The target was a DUF2262 domain-containing protein.

Target sequence: MSRIYQDYEFVVAEASNRPVLQLLGLVFDDDGDDAPGVVYMQFADTLEWHRFFVQAHIGFWETYDDATIQEEFDDANENGDRLVDYGPLVGGLPRGLTSACSYVGEFDAANIRLTFDNGTSFVLASMEVDLDSRSHLKVSRADRTL

Starting antibody Fv, with each chain numbered sequentially: VH: DVQLQESGPGLVKPSQSLSLTCSVTGYSSTLAVIRNWIRQFPGNKLEWMGYIIYGDITKYNPSLKNRVSITRDTSKNQFFLKLNSVTAEDTARYYCTRLWRRKTYWGQGTLVTVSA VL: DIVMTQSQKFMSTSVGDRVSITCKASQNIYNSVAWYQQKPGQSPKLLIYSASKRFTGVPDRFTGSGSGTDFTLTINNMKSEDLADYFCQQSVVTSTTFGAGTKLELK

Here is the predicted structure of the unmutated complex.
Amino acid sequence: MSRIYQDYEFVVAEASNRPVLQLLGLVFDDDGDDAPGVVYMQFADTLEWHRFFVQAHIGFWETYDDATIQEEFDDANENGDRLVDYGPLVGGLPRGLTSACSYVGEFDAANIRLTFDNGTSFVLASMEVDLDSRSHLKVSRADRTL
Amino acid sequence: DVQLQESGPGLVKPSQSLSLTCSVTGYSSTLAVIRNWIRQFPGNKLEWMGYIIYGDITKYNPSLKNRVSITRDTSKNQFFLKLNSVTAEDTARYYCTRLWRRKTYWGQGTLVTVSA
Amino acid sequence: DIVMTQSQKFMSTSVGDRVSITCKASQNIYNSVAWYQQKPGQSPKLLIYSASKRFTGVPDRFTGSGSGTDFTLTINNMKSEDLADYFCQQSVVTSTTFGAGTKLELK
């Protein structure tokens, strides 16, 4: 059964303190903007995927098995959309995720934050008080490794 | 390319319900898409009626909240407008739209006349 | 509700002119403005989104500017095919609203 959060604020307890294997963004081809429409995260321990996005000021967080997500990736590729690997933005993967939550940002809209074990904050944020899923990545890293 | 087509009766009697269908082709993802109904009155005034988004979450124009409902059928890539208790003031061209990252695709619009 | 005001209902112009159409929001809407062109018998066509970004296929003589509450659509080197109604729209809040429109006409 998929776990679903859809709200302005929530805590994803089932994502806390777990090793992340992949962190990907789906960038829709027709957008002209490099911000992801959806973020996908695979955990190394279960190989299940969590996906999340913001739309109409609401945060969405869902869980799926690998086969379902791979089908979605195949469909996106056929339509010319791009998967972008965000591992480098968080200091490389695999890496422990400390916490995941949604909170209300400066536009009275949901922002979804991942906090990694190296102190990196990865935020899928609303750019403006905007109804569509226009979002922005805000990443702050405490340390950079080569 | 995304294409939208409205369909439904062009003539509706007062006090009855108006029902329209929007059929969508050519889009690649249903995530992060806002599906709207917008109408244009004689004299060109545009009015947003409501939307349906992922998870079947709806929002309606407060002036229409108790008369309007929007639903969808994901298996057919369609969404629907129902407007209850219509009057002559509901005569308008009705558009369905698909909004993604501030880019809006419009159908051709269908004229609905409310007349006895 | 956010009121979008297009103070000029009609504008007379000539081919080759530079035309500016204004739109004022009743509160801060950042850059969340779209501009549409509508010709008789047609659906509105998106010209500008995010206040200043041109939609695919829109000629570069169309430019958008402004932020906050005051927005402008400018047509440089006006052509006869540009005679139409022009609408602004805000999408900052769930109840998106439109300006009443500005019709461009030939002198």

All structures and binding effects described here were predicted; none were measured.

## Trial 1: H:Arg102

Asparagine in place of H:Arg102 (H: marks the heavy chain, L: the light, and target residues have no prefix) reduced predicted binding relative to the starting design. This CDR-H3 arginine had formed salt bridges with Glu128 and Asp130 in a target loop. The variant could not be placed reliably, but a short, neutral amide was probably a poor substitute beside those carboxylates.

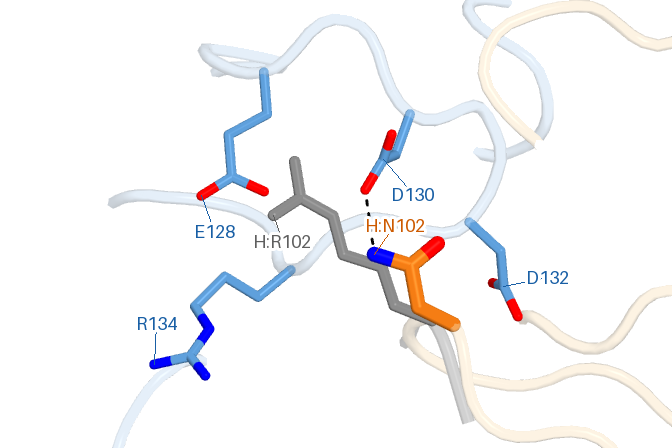
Asparagine (new, orange) in place of H:Arg102 (old, gray), with target Glu128, Asp130, Asp132 and Arg134 in blue. Dashes in these pictures mark polar contacts in a single prediction; a bond that most other predictions lack is treated as absent in the text.

## Trial 2: H:Ile34 and L:Val92

Introduced together into the starting design, asparagine in place of H:Ile34 and isoleucine in place of L:Val92 produced a predicted loss in binding. H:Ile34 had rested against Leu131 and Asp132, and L:Val92 against Val129. Nonpolar contact with this loop may have suffered, but the pose was uncertain and neither replacement was tested alone.

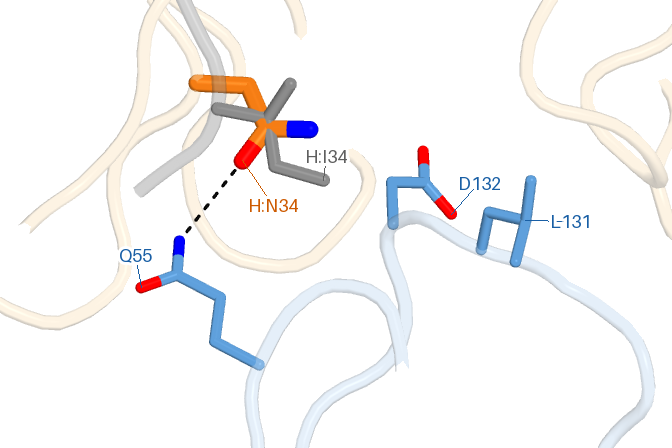
Asparagine in place of H:Ile34, with target Gln55, Leu131 and Asp132.

## Trial 3: H:Tyr54

With valine in place of H:Tyr54, computed binding strength shrank. The CDR-H2 tyrosine had lain against Phe53, Phe60 and Glu62 on the target's strands, hydrogen bonding to Arg51, Glu62 and Tyr64. No dependable pose emerged, though valine presumably lacked both the reach and the polar group for that job.

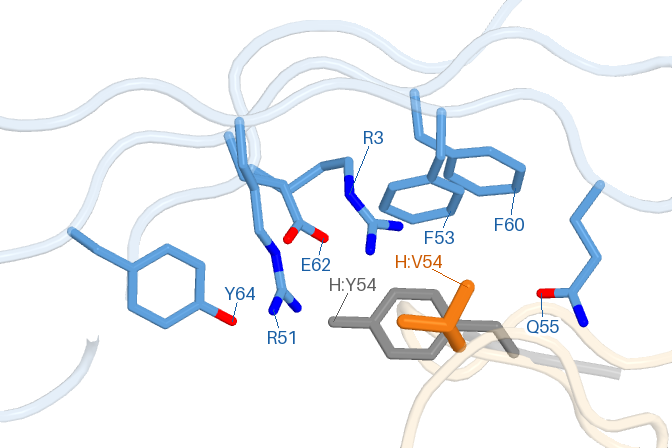
Valine in place of H:Tyr54, with target Arg51, Phe53, Phe60, Glu62 and Tyr64.

## Trial 4: H:Ile57

Serine in place of H:Ile57 left predicted affinity lower. The isoleucine, also in CDR-H2, had contacted Gln6 and Phe60. The new geometry was unresolved, but a small hydroxyl side chain would probably cover the phenylalanine less well.

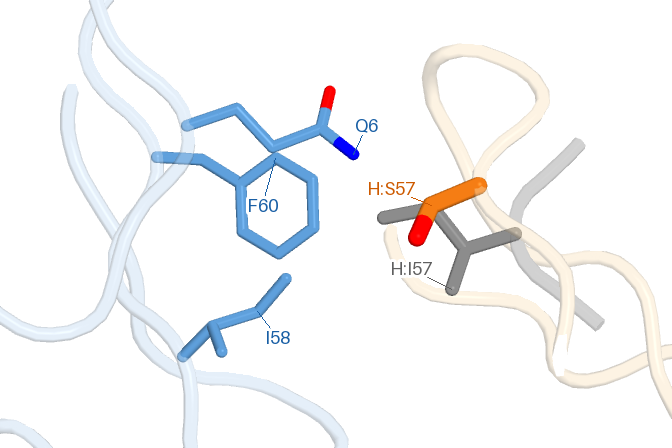
Serine in place of H:Ile57, with target Gln6, Ile58 and Phe60.

## Trial 5: H:Arg101

Judged against the starting design, still the best design so far, the modelled hold was looser with leucine in place of H:Arg101. This CDR-H3 arginine had paired with Asp31 and hydrogen bonded to the Ala35 backbone, while its own backbone bonded to Asp132. Loss of the charge was a plausible cause, although the variant had no trustworthy pose.

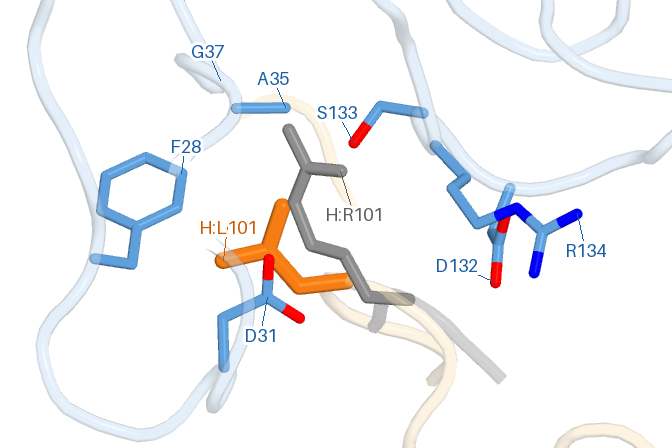
Leucine in place of H:Arg101, laid onto the earlier design's pose, with target Phe28, Asp31, Ala35 and Asp132.

## Trial 6: H:Ser29

Histidine in place of H:Ser29 improved predicted engagement of the target. This CDR-H1 position kept its contact with Phe28 and gained a hydrogen bond to Asp81, probably because the imidazole reached farther than the hydroxyl. Elsewhere, H:Arg101 settled against Phe28 and L:Ser91 against Leu131. The histidine was carried forward.

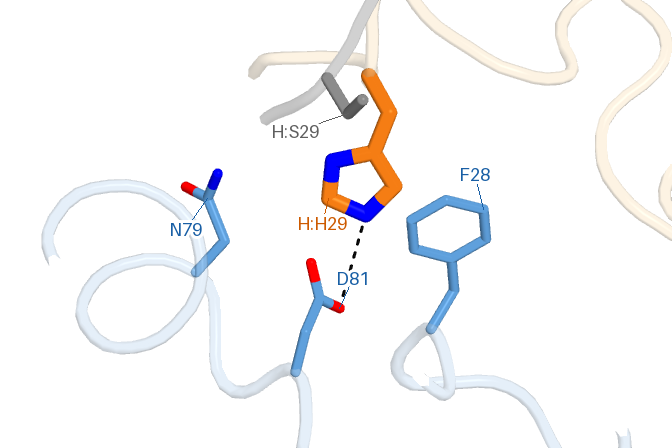
Histidine in place of H:Ser29, with target Phe28, Asn79 and Asp81.

## Trial 7: H:Tyr54

Introduced into the best design so far, asparagine in place of H:Tyr54 produced a large loss in predicted binding. The complex could not be modelled with confidence. Taken with the valine result, this suggested that a small side chain, polar or not, could not stand in for a ring against Phe53 and Phe60.

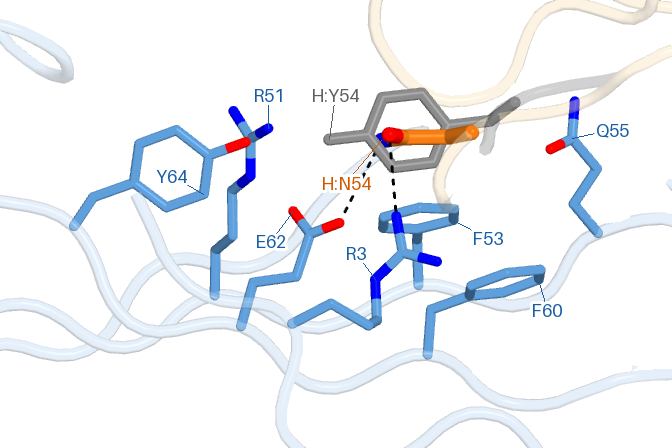
Asparagine in place of H:Tyr54, with target Arg51, Phe53, Phe60 and Glu62.

## Trial 8: L:Ser32

Expected binding strength fell with tyrosine in place of L:Ser32. The CDR-L1 serine's hydrogen bond to Asp130 gave way to packing against Glu128, Val129 and Asp130. Meanwhile H:Tyr51 lost its contact with Leu131, and H:Arg101 a salt bridge with Asp33. The bulky ring may have shifted the binder at its neighbours' expense, and the serine stayed.

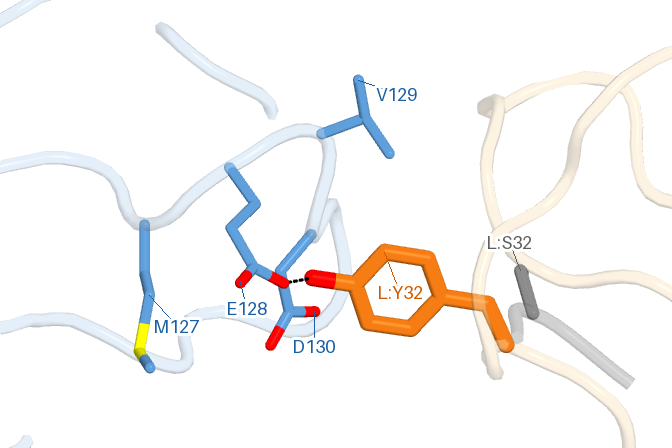
Tyrosine in place of L:Ser32, the old binder laid onto the new pose, with target Glu128, Val129 and Asp130.

## Trial 9: H:Ala32

Leucine in place of H:Ala32 left predicted affinity far higher. The CDR-H1 alanine had only grazed Phe28 and Gln55, whereas leucine nestled among Phe28, Gly37, Phe53 and Gln55, its backbone hydrogen bonding to Gln55. It seemed to fill a largely nonpolar space that alanine had left open.

Elsewhere, the H:Gly55 backbone bonded to Gln6, H:Arg101 met Arg134, and H:Arg102 gained a salt bridge with Asp132. This became the best design so far.

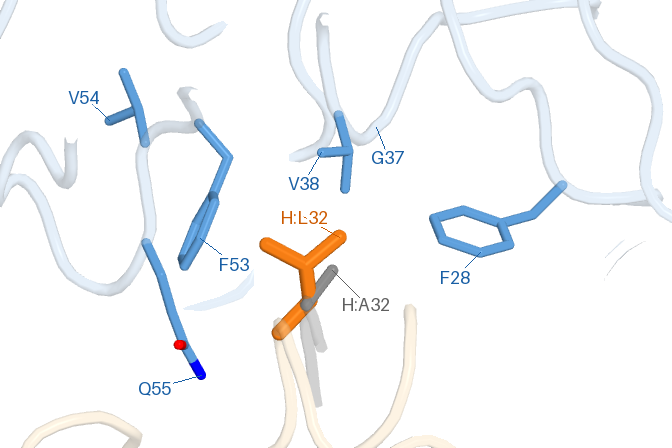
Leucine in place of H:Ala32, with target Phe28, Gly37, Phe53 and Gln55.

## Trial 10: H:Ile34

With tryptophan in place of H:Ile34, the computed hold was about as firm as that of the best design so far. Isoleucine had touched Leu131 and Asp132; tryptophan spread over Gln55, Ala56 and Leu131 and hydrogen bonded to the Leu131 backbone. L:Ser91 also gained a backbone bond to Leu131.

However, the backbone bonds from H:Leu32 to Gln55 and H:Gly55 to Gln6 disappeared, as did the contact of H:Arg101 with Arg134. Gains and losses apparently cancelled, and isoleucine remained.

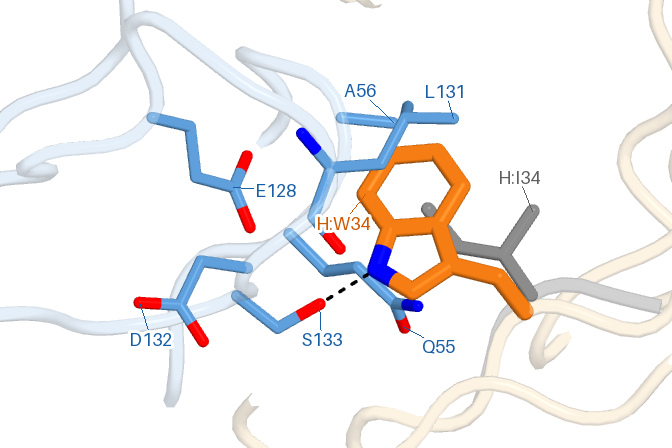
Tryptophan in place of H:Ile34, with target Gln55, Ala56, Leu131 and Asp132.

## Trial 11: H:Tyr27 and H:Tyr54

Leucine in place of H:Tyr27, together with histidine in place of H:Tyr54, improved predicted engagement over the best design so far. H:Tyr27 had touched and hydrogen bonded to Asn79, while leucine made no lasting target contact. Histidine kept a ring against Phe53, Phe60 and Glu62 and a bond to Glu62, but lacked tyrosine's bonds to Arg51 and Tyr64.

These contacts did not explain the gain, and neither replacement could be credited alone. Both were carried forward.

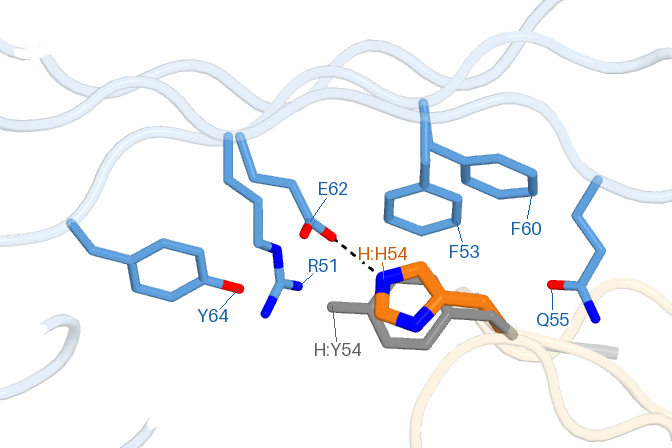
Histidine in place of H:Tyr54, with target Arg51, Phe53, Phe60, Glu62 and Tyr64.

## Trial 12: L:Tyr49

Serine in place of L:Tyr49 produced essentially no net change in modelled binding. The framework tyrosine had leaned on Asp31 and hydrogen bonded to it; serine made no consistent contact. H:Arg101 lost its contact with Arg134 and H:Lys103 its salt bridge with Asp30, but H:Arg102 picked up a salt bridge with Asp31, perhaps compensating. The tyrosine was retained.

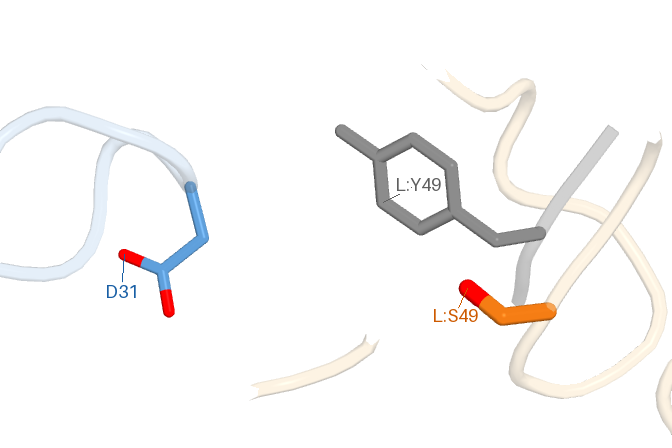
Serine in place of L:Tyr49, with target Asp31.

## Trial 13: H:Leu31 and H:His54

For the variant with asparagine in place of H:Leu31 and methionine in place of H:His54, predicted binding strength shrank sharply. The leucine had sat against Val38, Arg51 and Phe53, and the histidine against Phe53, Phe60 and Glu62. Both replacements thus altered the cover around Phe53, but there was no reliable pose, and either could have been responsible.

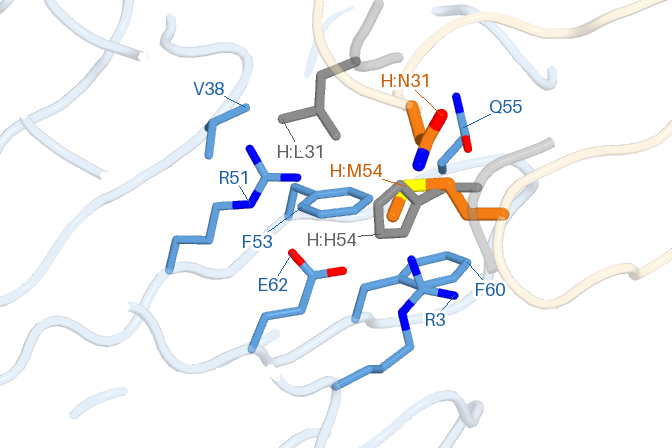
Methionine in place of H:His54 and asparagine in place of H:Leu31, with target Val38, Arg51, Phe53, Phe60 and Glu62.

## Trial 14: H:Ile53 and H:Trp100

Asparagine in place of H:Ile53 and leucine in place of H:Trp100 together left expected affinity far lower. The CDR-H2 isoleucine had contacted Gln55, and the CDR-H3 tryptophan Phe28. Reduced nonpolar surface was a reasonable suspect, though the variant's placement was uncertain and the two effects could not be separated.

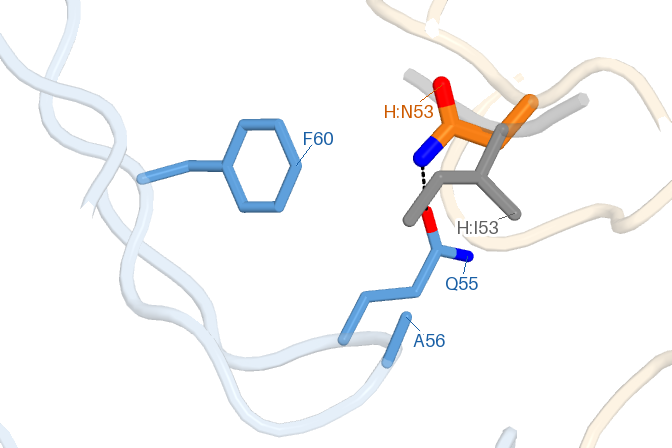
Asparagine in place of H:Ile53, with target Gln55, Ala56 and Phe60.

## Trial 15: H:Ile34

Judged against the best design so far, phenylalanine in place of H:Ile34 gave a firmer predicted hold. Isoleucine by then touched only Leu131, whereas the phenyl ring spanned Gln55, Ala56, Leu131 and Asp132. The H:His54 backbone gained a bond to Gln55, L:Ser32 bonded to Asp130, and L:Thr94 met Leu131. H:Arg102 no longer sat near the like charge of Arg134, although H:Gly55 lost its bond to Gln6.

Phenylalanine may have been large enough to bridge these surfaces while fitting more easily than tryptophan. It was carried forward.

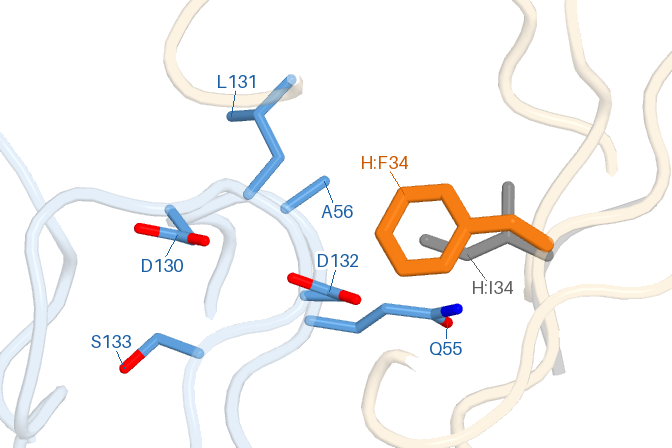
Phenylalanine in place of H:Ile34, with target Gln55, Ala56, Leu131 and Asp132.

## Trial 16: H:Gly55

Threonine in place of H:Gly55 greatly reduced computed engagement. The glycine had only brushed Arg3, Gln6 and Phe60, and the variant gave no convincing pose, so contacts explained little. CDR-H2 may have needed glycine's backbone freedom, or lacked room for a branched side chain.

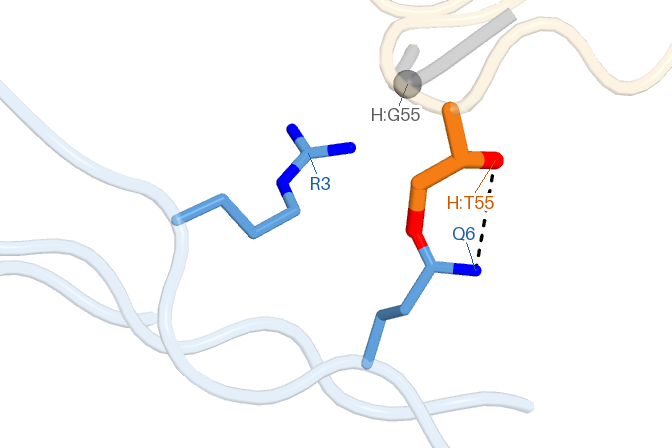
Threonine in place of H:Gly55, with target Arg3 and Gln6.

## Trial 17: H:Leu31

Introduced into the best design so far, aspartate in place of H:Leu31 produced a large predicted loss in binding. It formed a salt bridge with Arg51, but gave up leucine's packing against Val38, Arg51 and Phe53 and lay near the negative Glu72. H:Leu32 gained contact with Val38 and a backbone bond to Gln55, while H:His29 lost contact with Asn79 and H:His54 its backbone bond to Gln55. The ion pair apparently could not repay the lost hydrophobic cover and nearby repulsion.

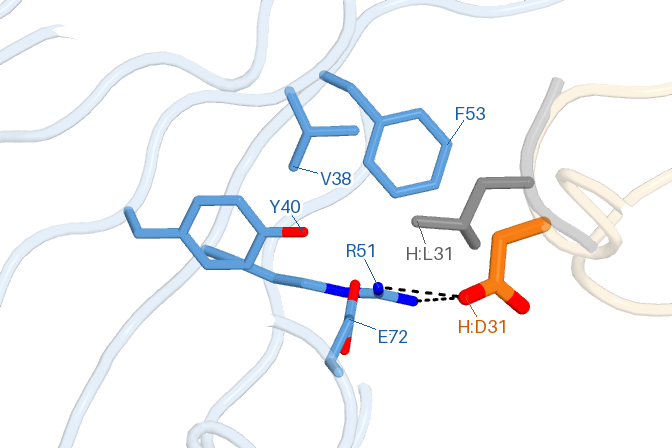
Aspartate in place of H:Leu31, with target Val38, Arg51, Phe53 and Glu72.

## The final design and the target's preferences

The best design overall came from trial 15 and was predicted to bind far better than the start. It carried leucine in place of H:Tyr27, histidine in place of H:Ser29, leucine in place of H:Ala32, phenylalanine in place of H:Ile34 and histidine in place of H:Tyr54.

Final sequences: VH: DVQLQESGPGLVKPSQSLSLTCSVTGLSHTLLVFRNWIRQFPGNKLEWMGYIIHGDITKYNPSLKNRVSITRDTSKNQFFLKLNSVTAEDTARYYCTRLWRRKTYWGQGTLVTVSA VL: DIVMTQSQKFMSTSVGDRVSITCKASQNIYNSVAWYQQKPGQSPKLLIYSASKRFTGVPDRFTGSGSGTDFTLTINNMKSEDLADYFCQQSVVTSTTFGAGTKLELK

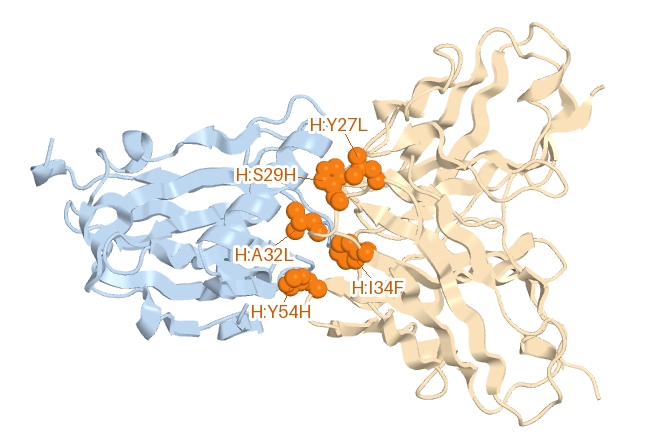
The whole final complex, with the target pale blue, the binder pale orange and side chains that differ from the start as orange spheres.

The predictions favored hydrophobic cover from CDR-H1 over the target's Phe28, Val38 and Phe53, supplied by H:Leu31 and H:Leu32, the latter bringing the largest gain. They also favored a medium-sized aromatic, H:Phe34, between Gln55 and Leu131, and a polar ring, H:His29, within reach of Asp81. In CDR-H2 they preferred a hydrogen-bonding ring, H:His54 or the original tyrosine, against Phe53, Phe60 and Glu62, alongside H:Gly55 and the nonpolar H:Ile57.

The target's acidic loops were best matched by positive charge in CDR-H3, with H:Arg101 and H:Lys103 facing the stretch from Asp30 to Asp33, and H:Arg102 facing Glu128 and Asp130. The predictions argued against removing either arginine, putting negative charge at H:Leu31, using small side chains at H:His54 or H:Ile57, and adding bulk at H:Gly55 or L:Ser32.